User: The target is the thiol:disulfide interchange protein DsbA from Helicobacter.

Target sequence: MLFSSALAQAQMQAQIAEGEDYITLQEPLPNAQNTLIEVYSYACPFCYKYSKILPQVIENLPQGMVFKPYHLEQKGSYGKSANLVFAALITIDENKGVDINDEKLSAFQKAKRAYFDEYHMKKNRWKNGADEAGFVQSGLKAAGVSDEEYRLALEQPRAKELLKEWGSSYKIALVQGIPAFVVNGKYLIKTNAIKSIEDLSAKIKELAEK

Starting minibinder: MKVTLQDLADGIESLPLNMDPAIREKAKQLARQAKTPREFVRLMRGSGLFEEGYVRQFRDLVDESQ

Reply: Every structure and effect described here is computationally predicted, not measured.

User: Binder Phe58, in helix 4, rests against target Phe46. Does F58H improve affinity?

Reply: No, predicted affinity drops sharply, so the starting design remains the parent, the best so far. His58 still meets Phe46, but its smaller, more polar ring probably suits that hydrophobic neighbor poorly.

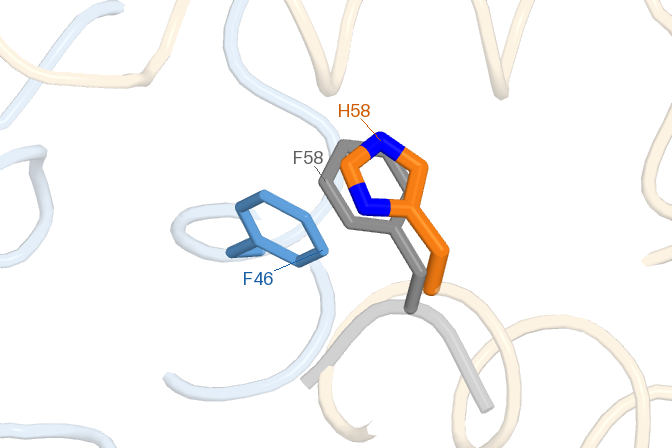
F58H beside target Phe46, with the old side chain gray, the new one orange and target residues blue. Dashes in these pictures mark polar contacts in a single prediction; some don't hold up in repeat predictions, and the text doesn't count them.

User: Binder Arg45, in helix 3, has no lasting target contact. Is R45E worse at binding than the parent?

Reply: No, they are predicted to be comparable, and the parent stays. Glu45 also lacks a partner on the target, which may explain why reversing the charge matters little.

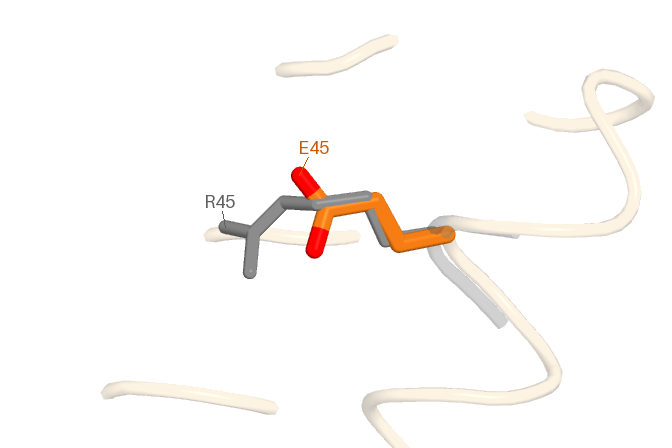
R45E, with no target residue near enough to draw.

User: Binder Gln57, in helix 4, touches target Phe46 and Asn192. Would Q57S be preferred over the parent?

Reply: No, the parent is predicted to bind better. Ser57 keeps Phe46 but seems too short to reach Asn192.

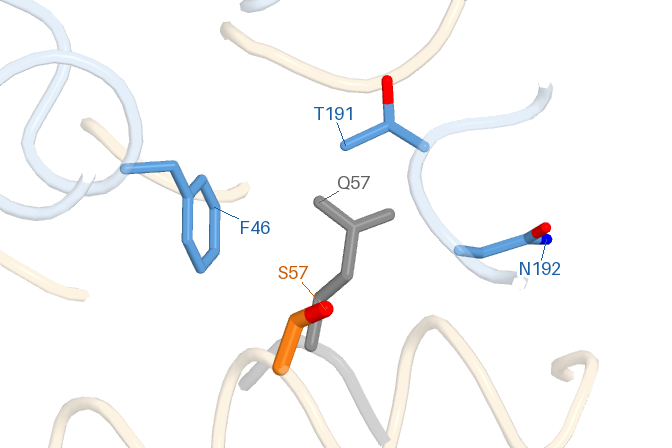
Q57S with target Phe46, Thr191 and Asn192.

User: Binder Asp10, in helix 1, touches target Pro45, hydrogen-bonds to Tyr119 and forms a salt bridge with Arg125. Does D10N bring stronger binding?

Reply: Yes, modelled binding strengthens, making this the parent. Asn10 keeps the Tyr119 hydrogen bond, gives up Pro45 and Arg125, and gains a backbone hydrogen bond to target Lys75. Binder Leu17 and Asn18 also gain backbone bonds with target Leu174, which may contribute.

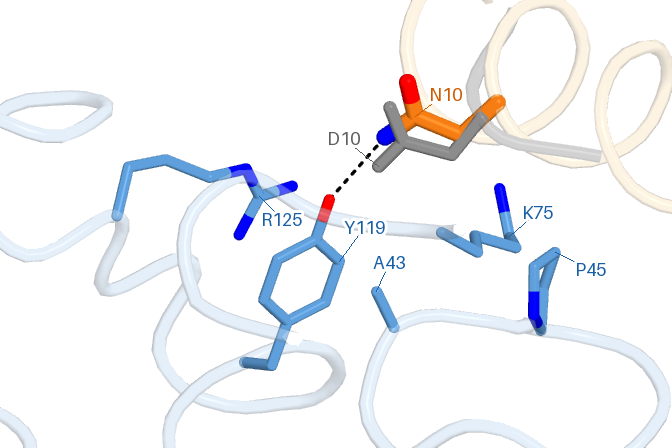
D10N with target Pro45, Lys75, Tyr119 and Arg125.

User: Binder loop residues Leu17 and Asn18 bond to the target backbone at Ala173 and Leu174, while Tyr54, in helix 4, touches target Asn192. Is combining L17M, N18W and Y54Q likely to harm binding?

Reply: Yes, severe harm is predicted, and the parent stays. The binder cannot be placed reliably, so there are no contacts to show which substitution is responsible.

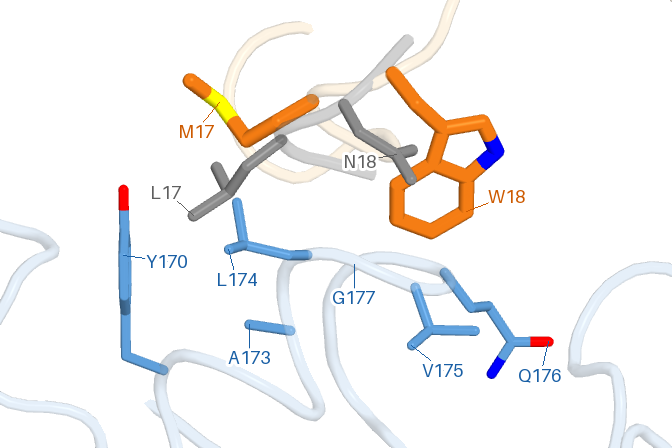
L17M and N18W with target Tyr170, Ala173, Leu174 and Val175.

User: Binder Thr4, in the opening loop, grazes target Lys123. Asn10 bonds to target Lys75 and Tyr119, and Gln57 meets target Phe46 and Asn192. Do T4D, N10D and Q57M improve affinity?

Reply: Yes, computed affinity improves, and all three carry forward. Asp4 lies against Lys123 and pairs with target Arg125, the restored Asp10 regains target Pro45, and Met57 adds target Thr191. An extra acid plausibly suits that basic patch, though this trial cannot apportion credit.

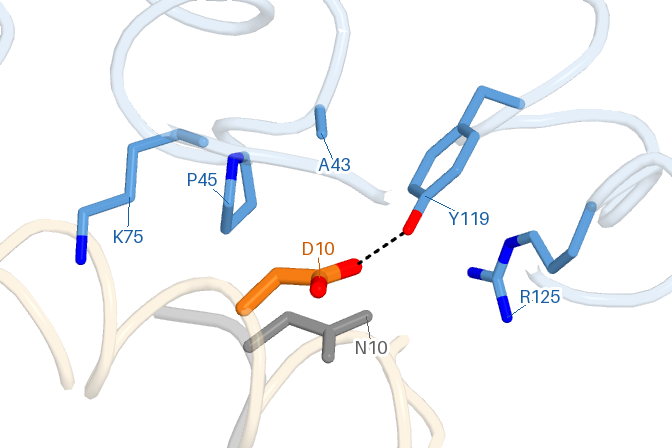
N10D with target Pro45, Lys75, Tyr119 and Arg125.

User: Binder loop residue Pro16 sits against target Val175, Gln176 and Gly177, and Leu61, in helix 4, against target Pro45 and Phe46. Is P16Q with L61I worse at binding than the parent?

Reply: Yes, it is predicted to be far worse. Ile61 keeps both partners and adds target Lys49, but Gln16 disengages and binder Leu17 loses its backbone bond to target Ala173. Proline's rigidity may be what positions this loop.

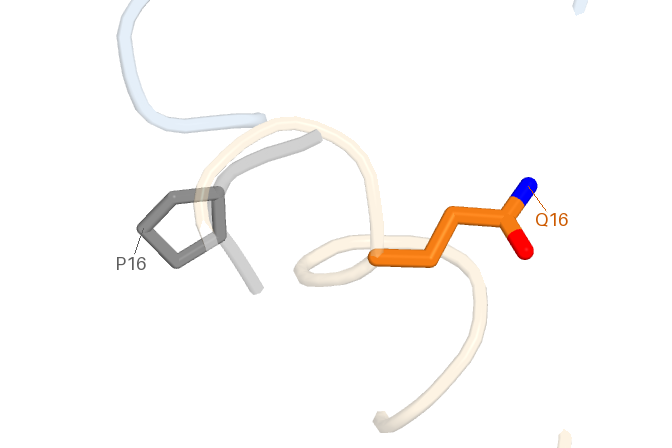
P16Q, with the old binder laid onto the new pose and no target residue near enough to draw.

User: In binder helix 1, Gly11 brushes target Pro45 and Phe46, and Glu13 pairs with target Lys75. Leu17 touches target Lys75, Tyr170, Ala173 and Leu174. Would a variant with G11W, E13Q and L17M be preferred?

Reply: No, the parent is expected to bind far better. Trp11 presses on target Cys44, Pro45 and Phe46, Gln13 loses Lys75, and Met17 retains only Leu174. Binder Ser14 also loses its backbone bond to target Ile178, perhaps because bulk at position 11 displaces the helix.

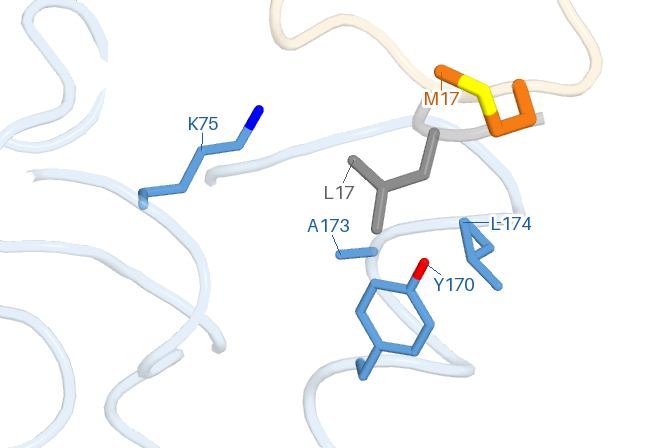
L17M with target Lys75, Tyr170, Ala173 and Leu174.

User: The parent's Leu17 has those same partners, and its Tyr54 touches target Asn192. Do L17F and Y54H bring stronger binding?

Reply: Yes, stronger binding is predicted, and this becomes the parent. Phe17 trades Lys75 for target Leu72 while keeping its backbone bonds, His54 still meets Asn192, and binder Asp10 gains a salt bridge to Lys75. The phenyl ring may fill the hydrophobic patch better, although neither substitution is tested alone.

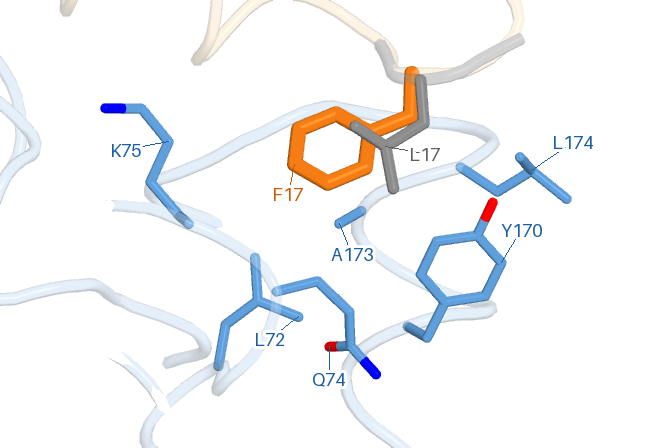
L17F with target Leu72, Tyr170, Ala173 and Leu174.

User: Binder Phe17 nestles against target Leu72, Tyr170, Ala173 and Leu174, and Glu64, in helix 4, pairs with target Lys49. Is F17V with E64L likely to be harmful?

Reply: Yes, it is predicted to harm binding. Val17 no longer reaches Leu72, and Leu64 touches Lys49 without a salt bridge. Either loss could matter.

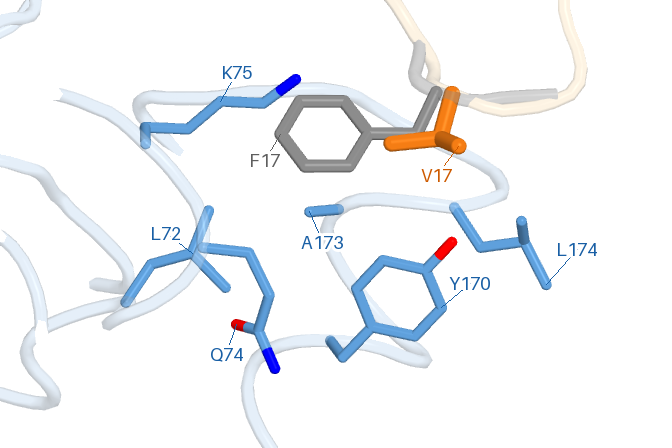
F17V with target Leu72, Tyr170, Ala173 and Leu174.

User: In the unchanged parent, Asp4 pairs with target Arg125, Asp10 bonds to target Lys75 and Tyr119, and Phe17 occupies the hydrophobic patch. Do D4E, D10V and F17S improve affinity?

Reply: No, modelled affinity drops. Glu4 loses Arg125, Val10 has only a backbone bond to Lys75, and Ser17 keeps its backbone bonds but rests against target Leu174 alone. Both polar and hydrophobic losses may contribute.

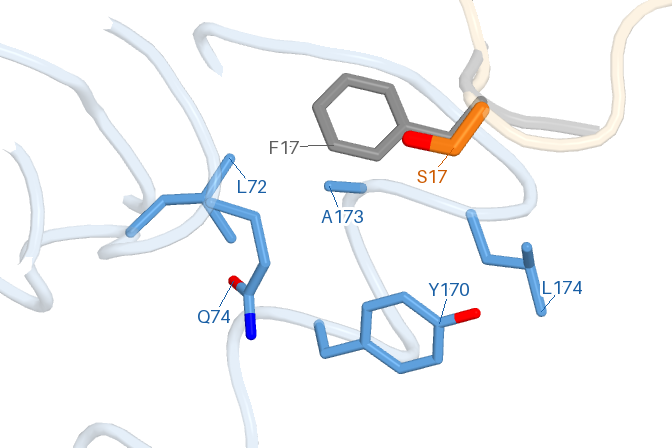
F17S with target Leu72, Tyr170, Ala173 and Leu174.

User: Binder Asp10 touches target Pro45 as well as Lys75 and Tyr119. Is D10W alone worse at binding than the parent?

Reply: Yes, predicted binding is worse. Trp10 makes only a backbone bond to Lys75, and binder Asp4 and Gln6 lose target Arg125. This site seems to prefer a small polar group that can hydrogen-bond to Tyr119, as aspartate and asparagine both do.

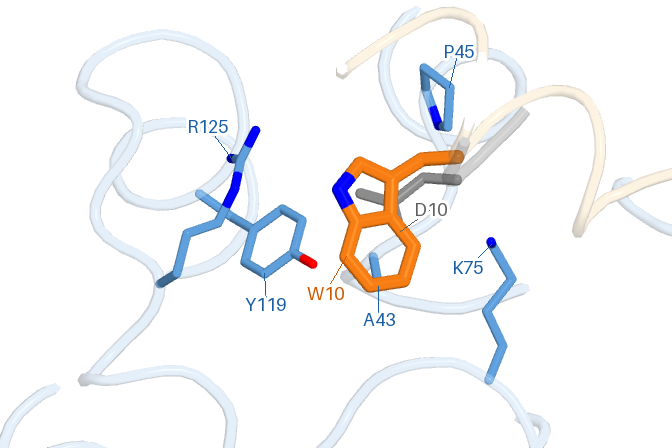
D10W with target Pro45, Lys75, Tyr119 and Arg125.

User: Binder Met1, at the chain's tip, lies against target Tyr48, His120 and Met121. Gly11 skims target Pro45 and Phe46, and Glu64 pairs with target Lys49. Would M1S, G11Y and E64Q together be preferred?

Reply: No, the parent is predicted to bind much better. No dependable arrangement of the complex emerges, so crowding by Tyr11 is only a guess.

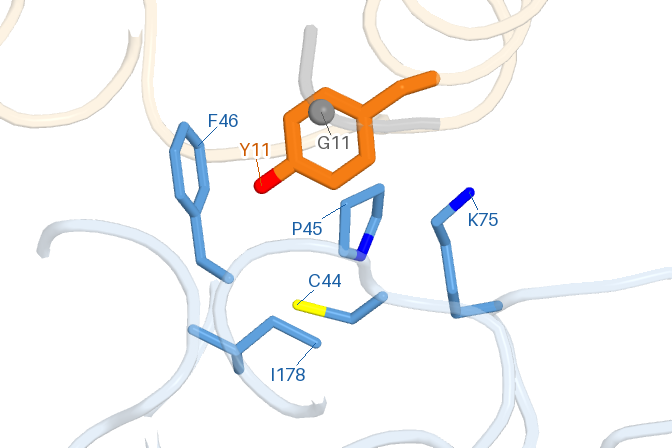
G11Y with target Cys44, Pro45, Phe46 and Ile178.

User: Binder Met57 touches target Phe46, Thr191 and Asn192. Does M57Q bring stronger binding?

Reply: No, computed binding roughly matches the parent's, and Met57 stays. Gln57 loses Thr191 but keeps the other two, while binder His54 gains a hydrogen bond to Asn192. Given serine's earlier result, reach seems more important here than polarity.

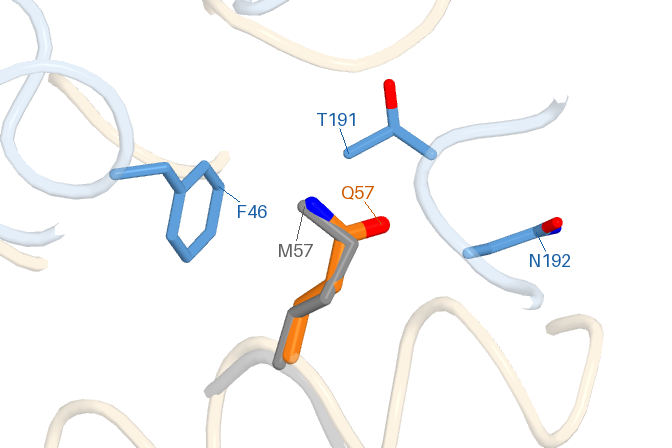
M57Q with target Phe46, Thr191 and Asn192.

User: Binder Met1 still meets target Tyr48, His120 and Met121, with Gly11 just grazing target Pro45 and Phe46. Is M1H with G11Y likely to be harmful?

Reply: Yes, a large loss of binding is expected. His1 bonds to the His120 backbone but loses Tyr48. Tyr11 contacts target Cys44, Pro45 and Phe46 and bonds to the Ile178 backbone, while binder Asp4 and Gln6 lose target Arg125. The ring may shift helix 1 despite its added contacts, though His1 could share the blame.

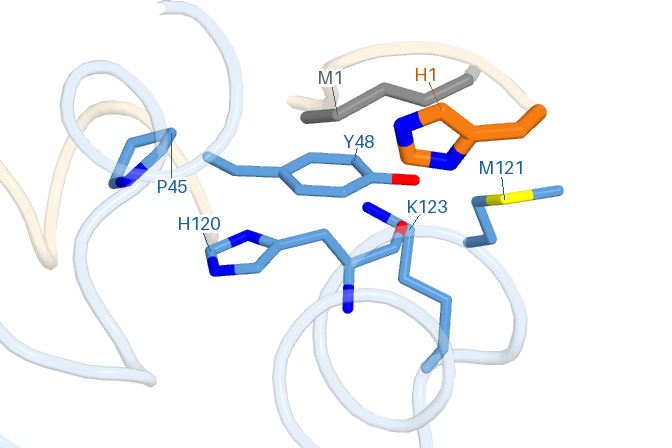
M1H with target Tyr48, His120 and Met121.

User: Binder Pro16 touches target Val175 and Gln176, and Met57 touches target Phe46, Thr191 and Asn192. Do P16V and M57V improve affinity?

Reply: No, predicted affinity falls steeply. The binder's placement is too uncertain to explain why, though a looser loop and shorter reach at position 57 are both plausible.

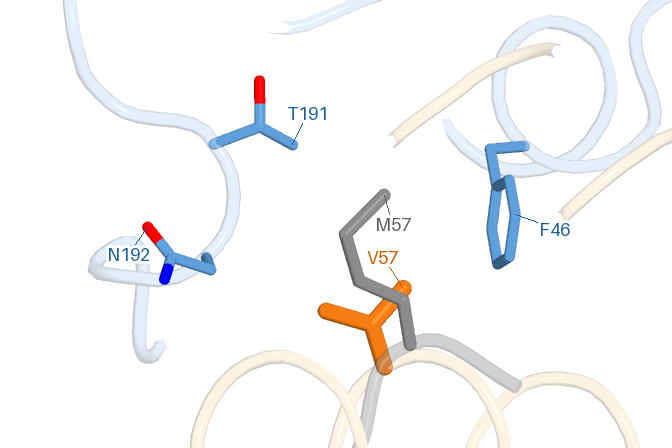
M57V with target Phe46, Thr191 and Asn192.

User: Which design is best overall, and what does this target want from a binder?

Reply: The best carries T4D, L17F, Y54H and Q57M. It is predicted to bind far better than the start, with a confidently modelled interface.

Final sequence: MKVDLQDLADGIESLPFNMDPAIREKAKQLARQAKTPREFVRLMRGSGLFEEGHVRMFRDLVDESQ

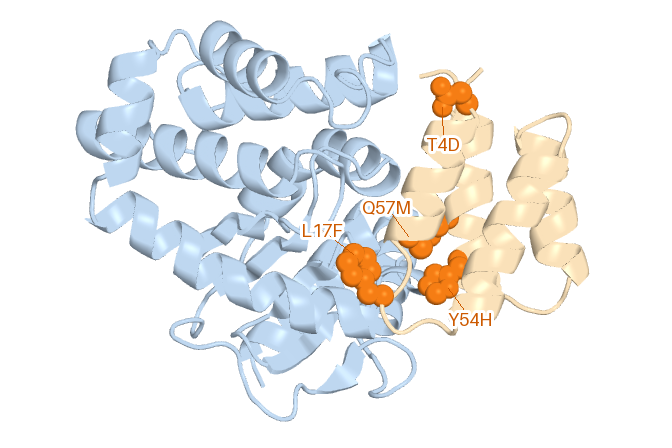
The final complex, with the target pale blue, the binder pale orange and side chains that differ from the start as orange spheres.

Where single substitutions provide the evidence, the predictions favor phenylalanine over histidine at binder position 58, against target Phe46. They also favor a long side chain at 57, methionine or glutamine, reaching target Asn192, and aspartate or asparagine at 10, hydrogen-bonding to target Tyr119.

Combined substitutions give less certain support to binder Pro16 and a large hydrophobic residue such as Phe17, in a loop that pairs with the target backbone at Ala173 and Leu174. They likewise favor keeping binder Met1 against target Tyr48, with Asp4 and Glu64 facing target Arg125 and Lys49, respectively.

The predictions argue against shortening binder residues 17 or 57, replacing Pro16, or putting bulky rings at 10 or 11. Every variant that enlarges Gly11 fares far worse, even when it gains contacts, although each also carries other substitutions.